Interviewer: The target is a phage envelope protein from Legionella, possibly just one domain of it. Its sequence is: MQNTPSNIAIKIKDLCVARAKSPGDFTEFTNQLMALGVIRQTYDVLEDSLYFYSKDTMLYRLALSETTNKANQTKFIFGDSLDEARVKNAIENLDTKKLSVFEFHRELAQAGIVYVSVFLNMKTIYYFGQDGKYFLEKY

The starting design is a 63-residue minibinder: SRDERLAKEFKELLKEEGINAVLYGDPFSFSRYDYFLFEAENGELILGEYDRKTGEYIIGPFF

Predicted structure:
């Protein structure tokens, strides 16, 4: 079977599960996603959902809160404005395995982040805050 | 086992929200947390986080 839409979605799902269980090299993870046609990945902190896109299609949506139509979106404490220093500290703690992925997302919410968007071809991550401010990181 | 007990508790919480889900793979642990991945009937993945320090069951994000 070739890389049909459903086959691609299953492969993205499996990559996400593998990363959750054993976070590895982020560059390698993004390379694997790119091989499946992913050019952009967005985490919506308020929805608690991951979206994986090609140029013109949403390839896979991972909604850990069952579509976020329940109260799961209220589990985080959200900061009012972008706290860049807190985000950078959380990134370092994730990279050194002092935080789980879930703890990292909780830190992002408290730091005022609402979206994290990875532009895989540019190897760039954007962090967007509640107050409309942002910063970016090259990986 | 402890993992079976915790997974049952998460399934009951999900069922209270109208979600029927089964454990997807083996549970895993990090720091003070035990993690459980579930697959809902519609194929979506759901993460359960049990906080060993507070006893709190959290359905949460993943990345």
């Amino acid at each position: 079977m070739q890389n049909t839409p459903s086959n691609i979605a299953i492969k993205i799902k499996d990559l996400c599960v593998a990363r959750a269980k054993s976070p590895g090299d982020f560059t390698e993870f993004t390379n694997q996603l790119m091989a499946l046609g992913v050019i952009r990945q967005t985490y919506d902190v308020l929805e608690d959902s991951l979206y994986f896109y090609s140029k013109d299609t949403m390839l896979y949506r991972l909604a850990l809160s069952e579509t976020t139509n329940k109260a799961n979106q209220t589990k985080f404490i959200f900061g009012d404005s972008l706290d860049e220093a807190r985000v950078k500290n959380a990134i370092e703690n994730l990279d050194t395995k002092k935080l789980s992925v879930f703890e990292f997302h909780r830190e992002l919410a408290q730091a005022g982040i609402v979206y994290v968007s990875v532009f895989l071809n540019m190897k760039t991550i954007y962090y967007f805050g509640q107050d409309g401010k942002y910063f970016l990181e090259k990986y | 086992s402890r993992d079976e007990r915790l997974a049952k508790e998460f399934k009951e919480l999900l069922k209270e929200e109208g979600i029927n889900a089964v454990l997807y793979g083996d549970p895993f642990s990090f720091s003070r947390y035990d993690y459980f991945l579930f697959e809902a009937e519609n194929g979506e993945l759901i993460l359960g986080e049990y906080d060993r320090k507070t006893g709190e069951y959290i359905i949460g994000p993943f990345f």

Where does it sit?

Designer: Its strands and loops lie against a target helix carrying K13, V17, A20 and K21, strand residues including L50 and L62, and a stretch from K97 to R106. All the structures and effects we discuss come from computation, not from experiment.

Interviewer: Each mutant alters the running best, initially the starting binder. Is E44D+I59V expected to gain or lose affinity?

Designer: Likely to lose it. Both binder side chains get shorter by one carbon. E44, on strand 4, only grazes target A63, and I59, on strand 5, grazes target L64 and N72. The mutant has no reliable docked position, and such faint contacts don't explain why.

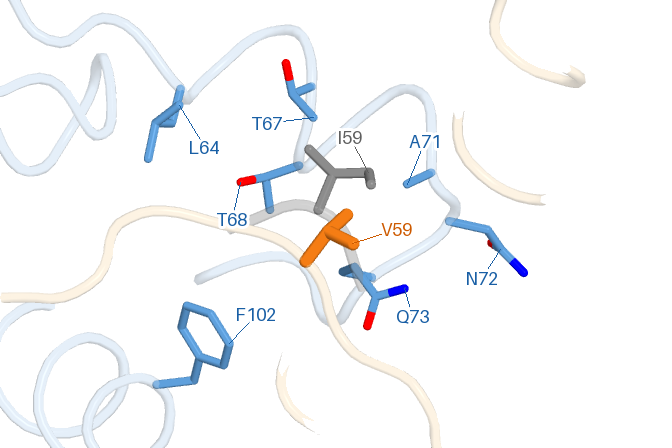
I59V near target L64 and N72, with the old side chain gray, the new one orange and target residues blue. Here and below, any dashes link polar atoms that lie close in one sampled model; the text goes by what most predictions agree on, which may be fewer bonds.

Interviewer: Is L45M+P61L predicted to strengthen or weaken binding?

Designer: Predicted to weaken it. Binder L45, on strand 4, rests against target K13 and L62, and P61, on strand 5, against target D48. The mutant cannot be placed confidently. Methionine is more flexible than leucine, and losing proline frees the backbone, so either might loosen the fit.

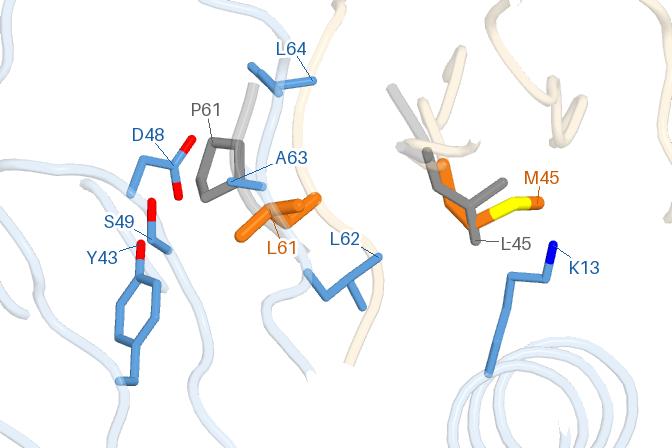
P61L and L45M near target K13, D48 and L62.

Interviewer: What would you expect from I19Y+E44A+F63L?

Designer: Expect much weaker binding, with no dependable pose. The binder's loop residue I19 has no stable contact and E44 has very little, but its terminal F63 lies against target L50. Losing that ring could matter, though three simultaneous mutations leave the cause open.

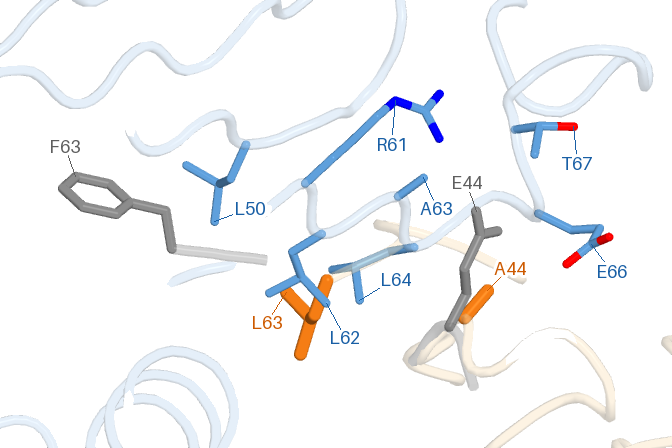
F63L and E44A overlaid on the earlier pose, near target L50 and A63.

Interviewer: How does S31L+L37E+I58Y affect predicted affinity?

Designer: A large loss is likely, and the docking becomes uncertain. Binder S31, in a loop, only brushes target E103. L37, on strand 3, meets target V17, and I58, on strand 5, meets target F102. Putting a charge against valine is a plausible cost, since it has no polar partner there.

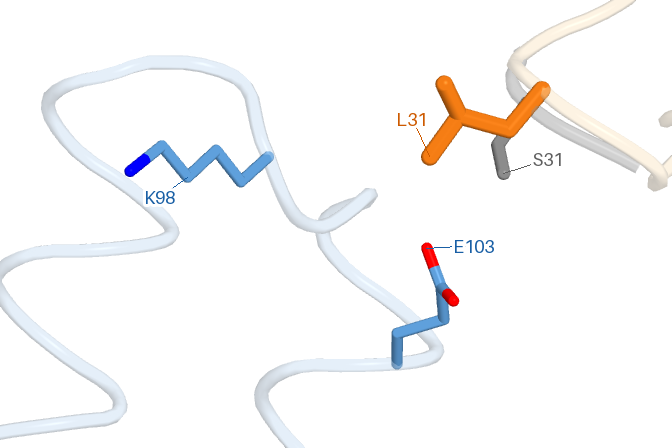
S31L overlaid on the earlier pose, near target K98 and E103.

Interviewer: What is the prediction for S31D+A40L+E44K?

Designer: Much weaker predicted binding, with no settled pose. None of these binder residues makes a substantial contact, including A40 on strand 3. Aspartate at 31 might repel target E103, and position 44 reverses its charge, but the old contacts explain little.

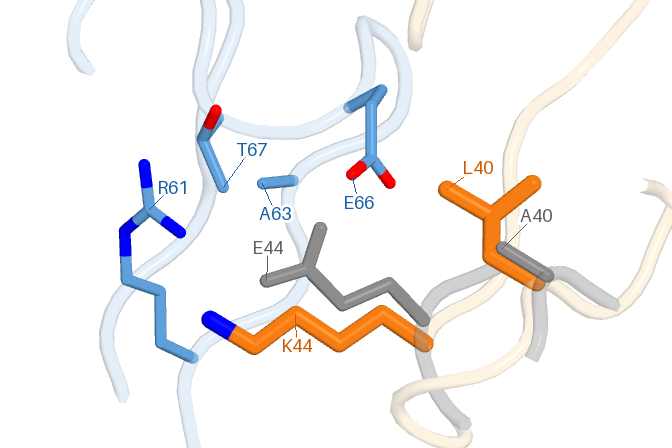
E44K and A40L overlaid on the earlier pose, near target R61, A63 and E66.

Interviewer: What should we expect from L13M+G25V+E44D?

Designer: Expect stronger binding, and this becomes the running best. The binder's loop G25 hardly reaches target K21, whereas valine packs against both V17 and K21. D44 shifts to brush target S65 and T67, while binder M13, in the helix, still has no lasting contact. Elsewhere, binder F28 picks up target F102, E49 loses it, and S31 hydrogen bonds to target E103. The added nonpolar surface at 25 is an appealing explanation, but it isn't isolated.

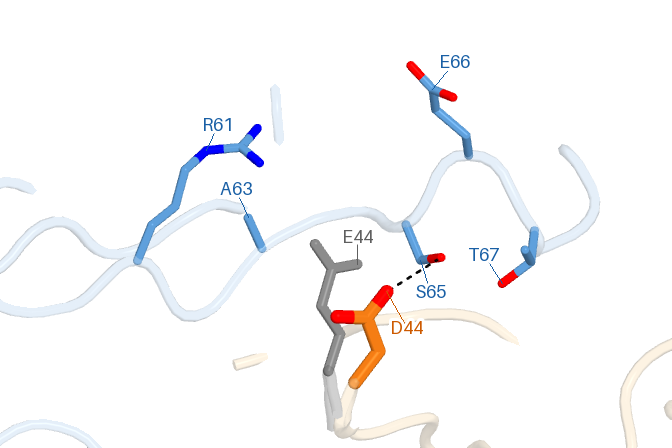
E44D near target A63, S65 and T67.

Interviewer: Is E17P+F28L+L37F expected to gain or lose affinity?

Designer: Likely a heavy loss, with no trustworthy pose. Binder E17 makes no regular contact, but proline could disrupt its helix. On strand 2, F28 gives up the ring that lies against target A20, K21 and F102, while phenylalanine at 37 might crowd target V17.

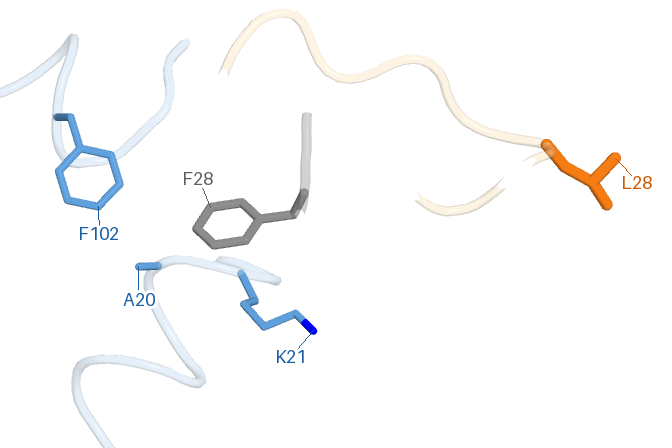
F28L overlaid on the earlier pose, near target A20, K21 and F102.

Interviewer: Does E17M+F28Y+G55K strengthen or weaken modelled binding?

Designer: It is predicted to strengthen it, so all three carry forward. Unlike the glutamate, binder M17 packs against target A71, with a backbone hydrogen bond to K70. Y28 keeps target A20 and K21 but loses F102, and K55, on strand 5, makes no consistent contact. Binder N42 and D44 gain hydrogen bonds to target S65, F30 gains target K21, and I19 loses target T67. Closer engagement of the target's 65 to 71 stretch may be what helps.

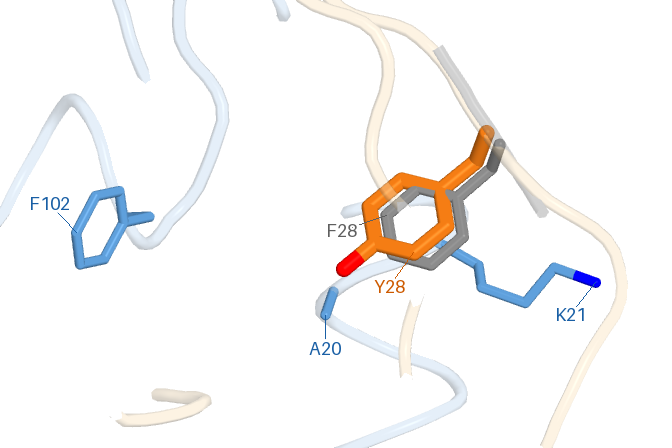
F28Y near target A20, K21 and F102.

Interviewer: What do you expect of D44H+G60Y?

Designer: I expect far weaker binding, with no clear placement. Binder D44 now hydrogen bonds to target S65 and T68, and histidine may not reproduce that geometry. G60, on strand 5, skims target L64, N72 and T74, where a tyrosine might not have room.

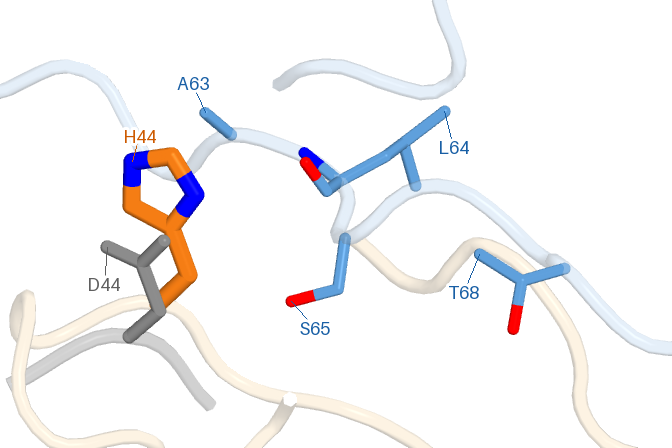
D44H near target S65 and T68.

Interviewer: Where does Y28E+L45A+P61I leave the computed affinity?

Designer: Likely much lower, and the pose is unresolved. Each mutation alters a packing residue: binder Y28 against target A20 and K21, L45 against target K13, and P61 against target D48, L64 and T74. Glutamate could in principle pair with K21, but it lacks the ring's broad surface, and alanine removes most of the leucine.

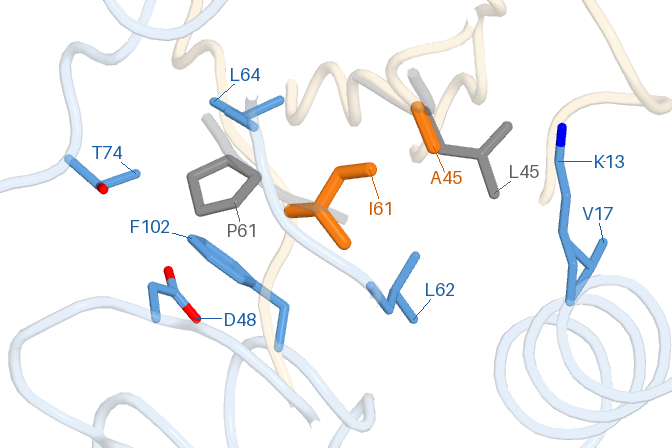
P61I and L45A overlaid on the earlier pose, near target K13, D48 and L64.

Interviewer: How is D26E+E39A+L45F predicted to bind?

Designer: Much more weakly in the prediction, without a reliable pose. The binder's loop D26 only grazes target K21. However, E39, on strand 3, forms a salt bridge with target K13, and L45 packs against that same lysine. Removing the charge while enlarging the leucine could disturb both ways of holding it.

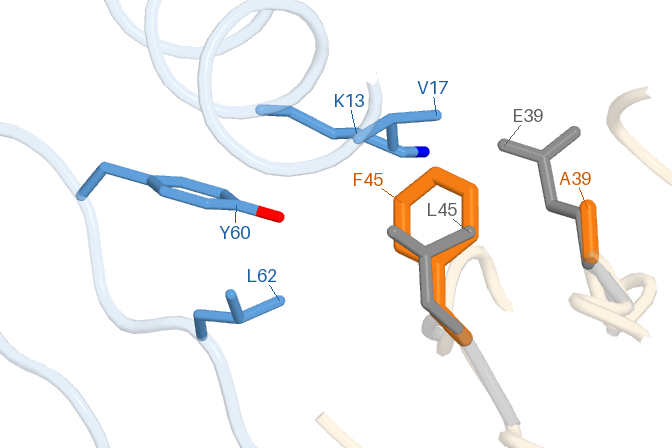
L45F and E39A overlaid on the earlier pose, near target K13 and L62.

Interviewer: And your expectation for Y35W+L45Q+I59W?

Designer: Expect far weaker binding, and no convincing docking. Binder Y35, on strand 3, hydrogen bonds to target S100 and packs against F102; tryptophan lacks its hydroxyl. Glutamine makes position 45 polar. Binder I59 now touches target A71 and pairs backbone to backbone with Q73, an arrangement a bulky ring might upset.

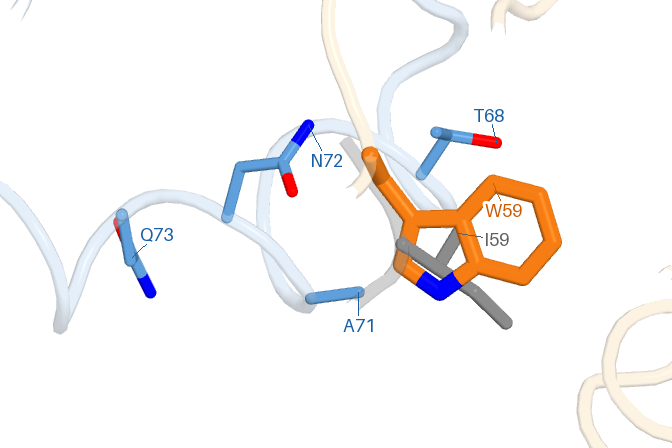
I59W near target A71, N72 and Q73.

Interviewer: Is S31R+I59Y predicted to gain or lose affinity?

Designer: A sharp loss is predicted, leaving the pose uncertain. Arginine looks complementary to target E103, but binder S31 already hydrogen bonds there, and a long side chain may overshoot. This is also another aromatic at 59, beside target A71 and Q73. Either could be responsible.

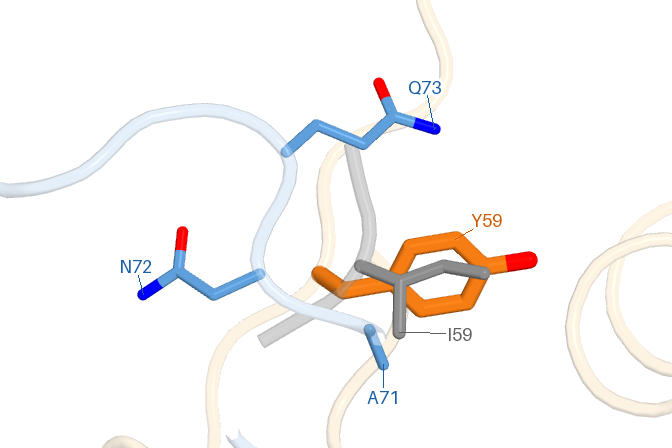
I59Y near target A71, N72 and Q73.

Interviewer: Would G18K+L45F strengthen or weaken predicted binding?

Designer: It is predicted to weaken it greatly, with no firm placement. Binder G18 has no persistent contact, though its loop may need glycine's flexibility. Phenylalanine again replaces the leucine against target K13, this time with E39 retained, so keeping that acid is not enough.

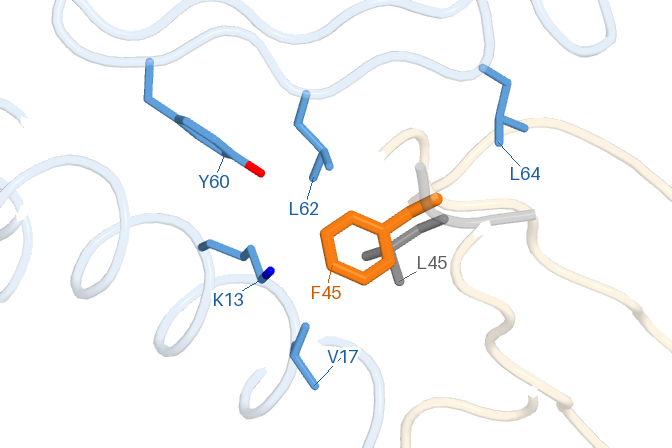
L45F near target K13, V17 and L62.

Interviewer: What would you expect with L45F+F63L?

Designer: I would expect much weaker binding, and there is no credible pose. Binder F63 now packs against target L50, L62 and H105, and leucine may cover less of that patch. Moving a ring from 63 to 45 preserves composition but not shape. L45F recurs in predicted losses, although never alone.

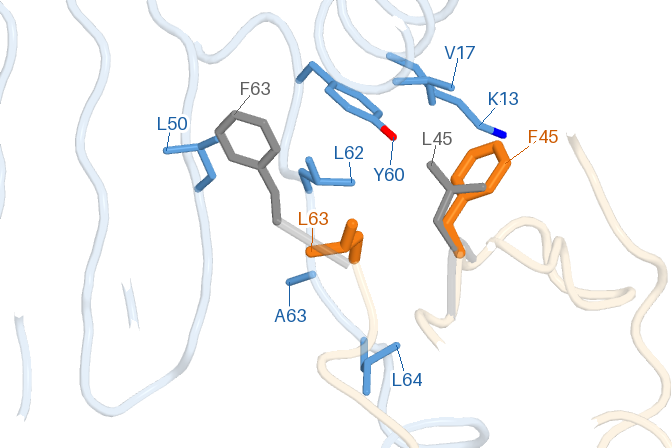
F63L and L45F overlaid on the earlier pose, near target K13, L50 and L62.

Interviewer: Is M17L+Y57L expected to gain or lose affinity?

Designer: Likely to gain it, making a new running best. Binder L17 keeps methionine's packing against target A71 and the backbone hydrogen bond to K70. On strand 5, L57 just brushes target Q73, as the tyrosine does. These unchanged contacts don't explain the gain.

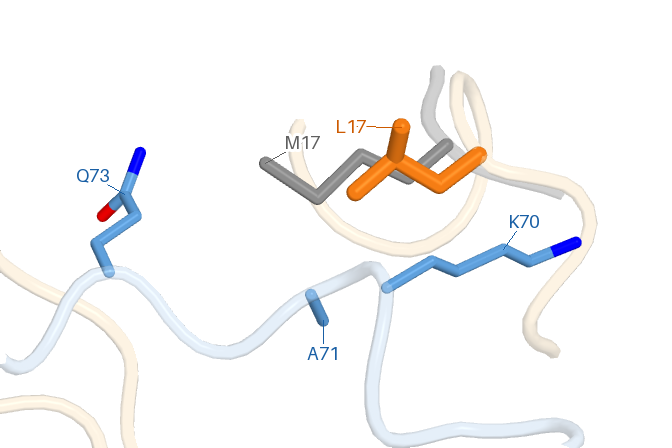
M17L near target K70, A71 and Q73.

Interviewer: What is predicted for L17K+F30R+I59V?

Designer: Much weaker modelled binding, in a shifted pose. Binder K17 trades target K70 and A71 for a salt bridge with E66. On strand 2, F30 packs against target P23, K97, L99 and S100, but arginine keeps only P23. V59 loses target A71 and the Q73 backbone pairing. Binder I19 loses target T68, and S31 its hydrogen bond. New contacts, including binder Y33's hydrogen bond to target E103 and I58's packing on F102, apparently don't compensate.

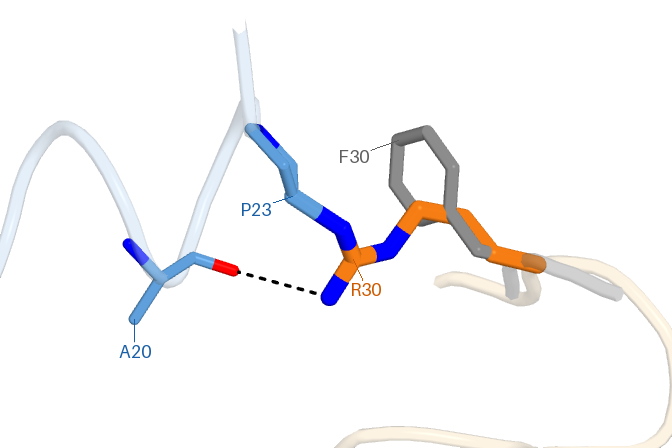
F30R near target A20 and P23, with the old binder overlaid on the new pose.

Interviewer: What should S31G+I59V do?

Designer: Expect weaker binding. Glycine removes binder S31's hydrogen bond to target E103. V59 keeps target A71 and the Q73 pairing, but binder L17 and I19 lose their contacts with target K70, and I46 loses target T68. Both sides of the interface seem to loosen, so neither mutation can take sole blame.

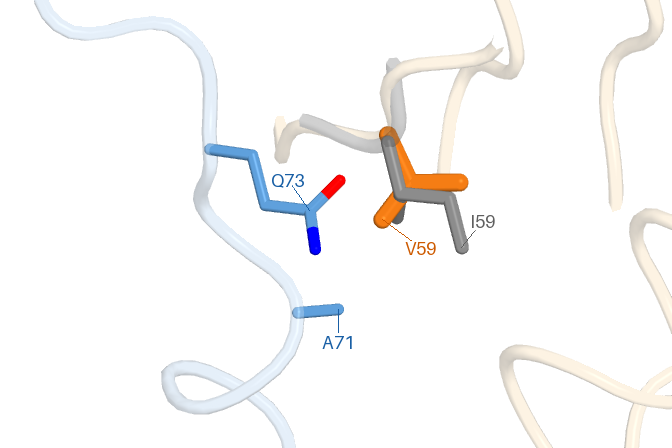
I59V near target A71 and Q73.

Interviewer: Does I19S+L37Y+F62P gain or lose predicted affinity?

Designer: It likely loses a great deal, with no dependable pose. Binder I19 now packs against target T68 and K70, L37 against target V17, and F62, in the terminal loop, against target C16, V17, A20 and L62. Serine and proline remove much of that nonpolar surface, while tyrosine may be too large at 37.

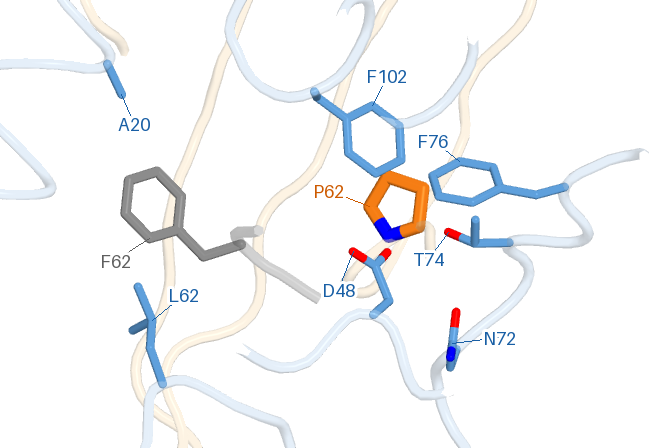
F62P overlaid on the earlier pose, near target A20, L62 and F102.

Interviewer: Which design is best overall?

Designer: The one carrying L13M+E17L+G25V+F28Y+E44D+G55K+Y57L. It is predicted to bind far better than the start, with a confidently modelled interface. Its sequence is: SRDERLAKEFKEMLKELGINAVLYVDPYSFSRYDYFLFEAENGDLILGEYDRKTKELIIGPFF

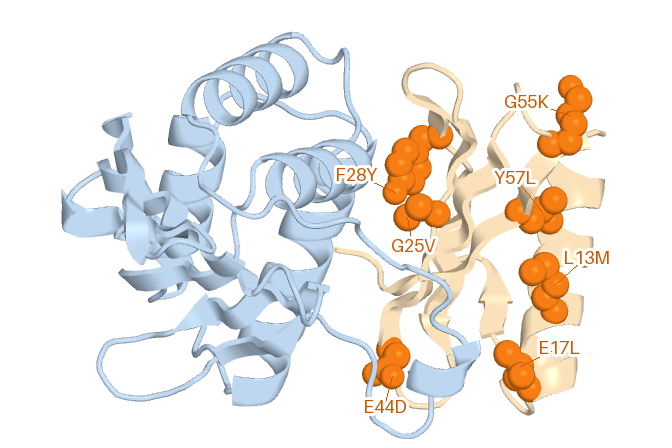
The final complex, with the target pale blue, the binder pale orange and side chains that differ from the start as orange spheres.

Interviewer: So what does this target want from a binder?

Designer: The predictions favor nonpolar cover for the target helix from K13 to K21: aliphatic binder residues at 25, 37 and 45, and rings at 24, 28 and 62, with E39 balancing target K13. Binder F30 covers the target's K97 to S100 loop, Y35 meets target S100 and F102, and F63 covers target L50 and L62.

They also favor small polar groups where hydrogen bonds form, with binder S31 at target E103 and D44 at target S65 and T68. Binder L17, I19 and I59 supply aliphatic contacts along target T68 to A71, with 59 pairing to the Q73 backbone and P61 packing against target D48 and L64.

They disfavor mutants that replace binder L37, L45 or I59, remove the rings at 28, 30, 62 or 63, or put charges on packing positions. Because every mutant combines mutations, these are patterns rather than proven effects of single residues.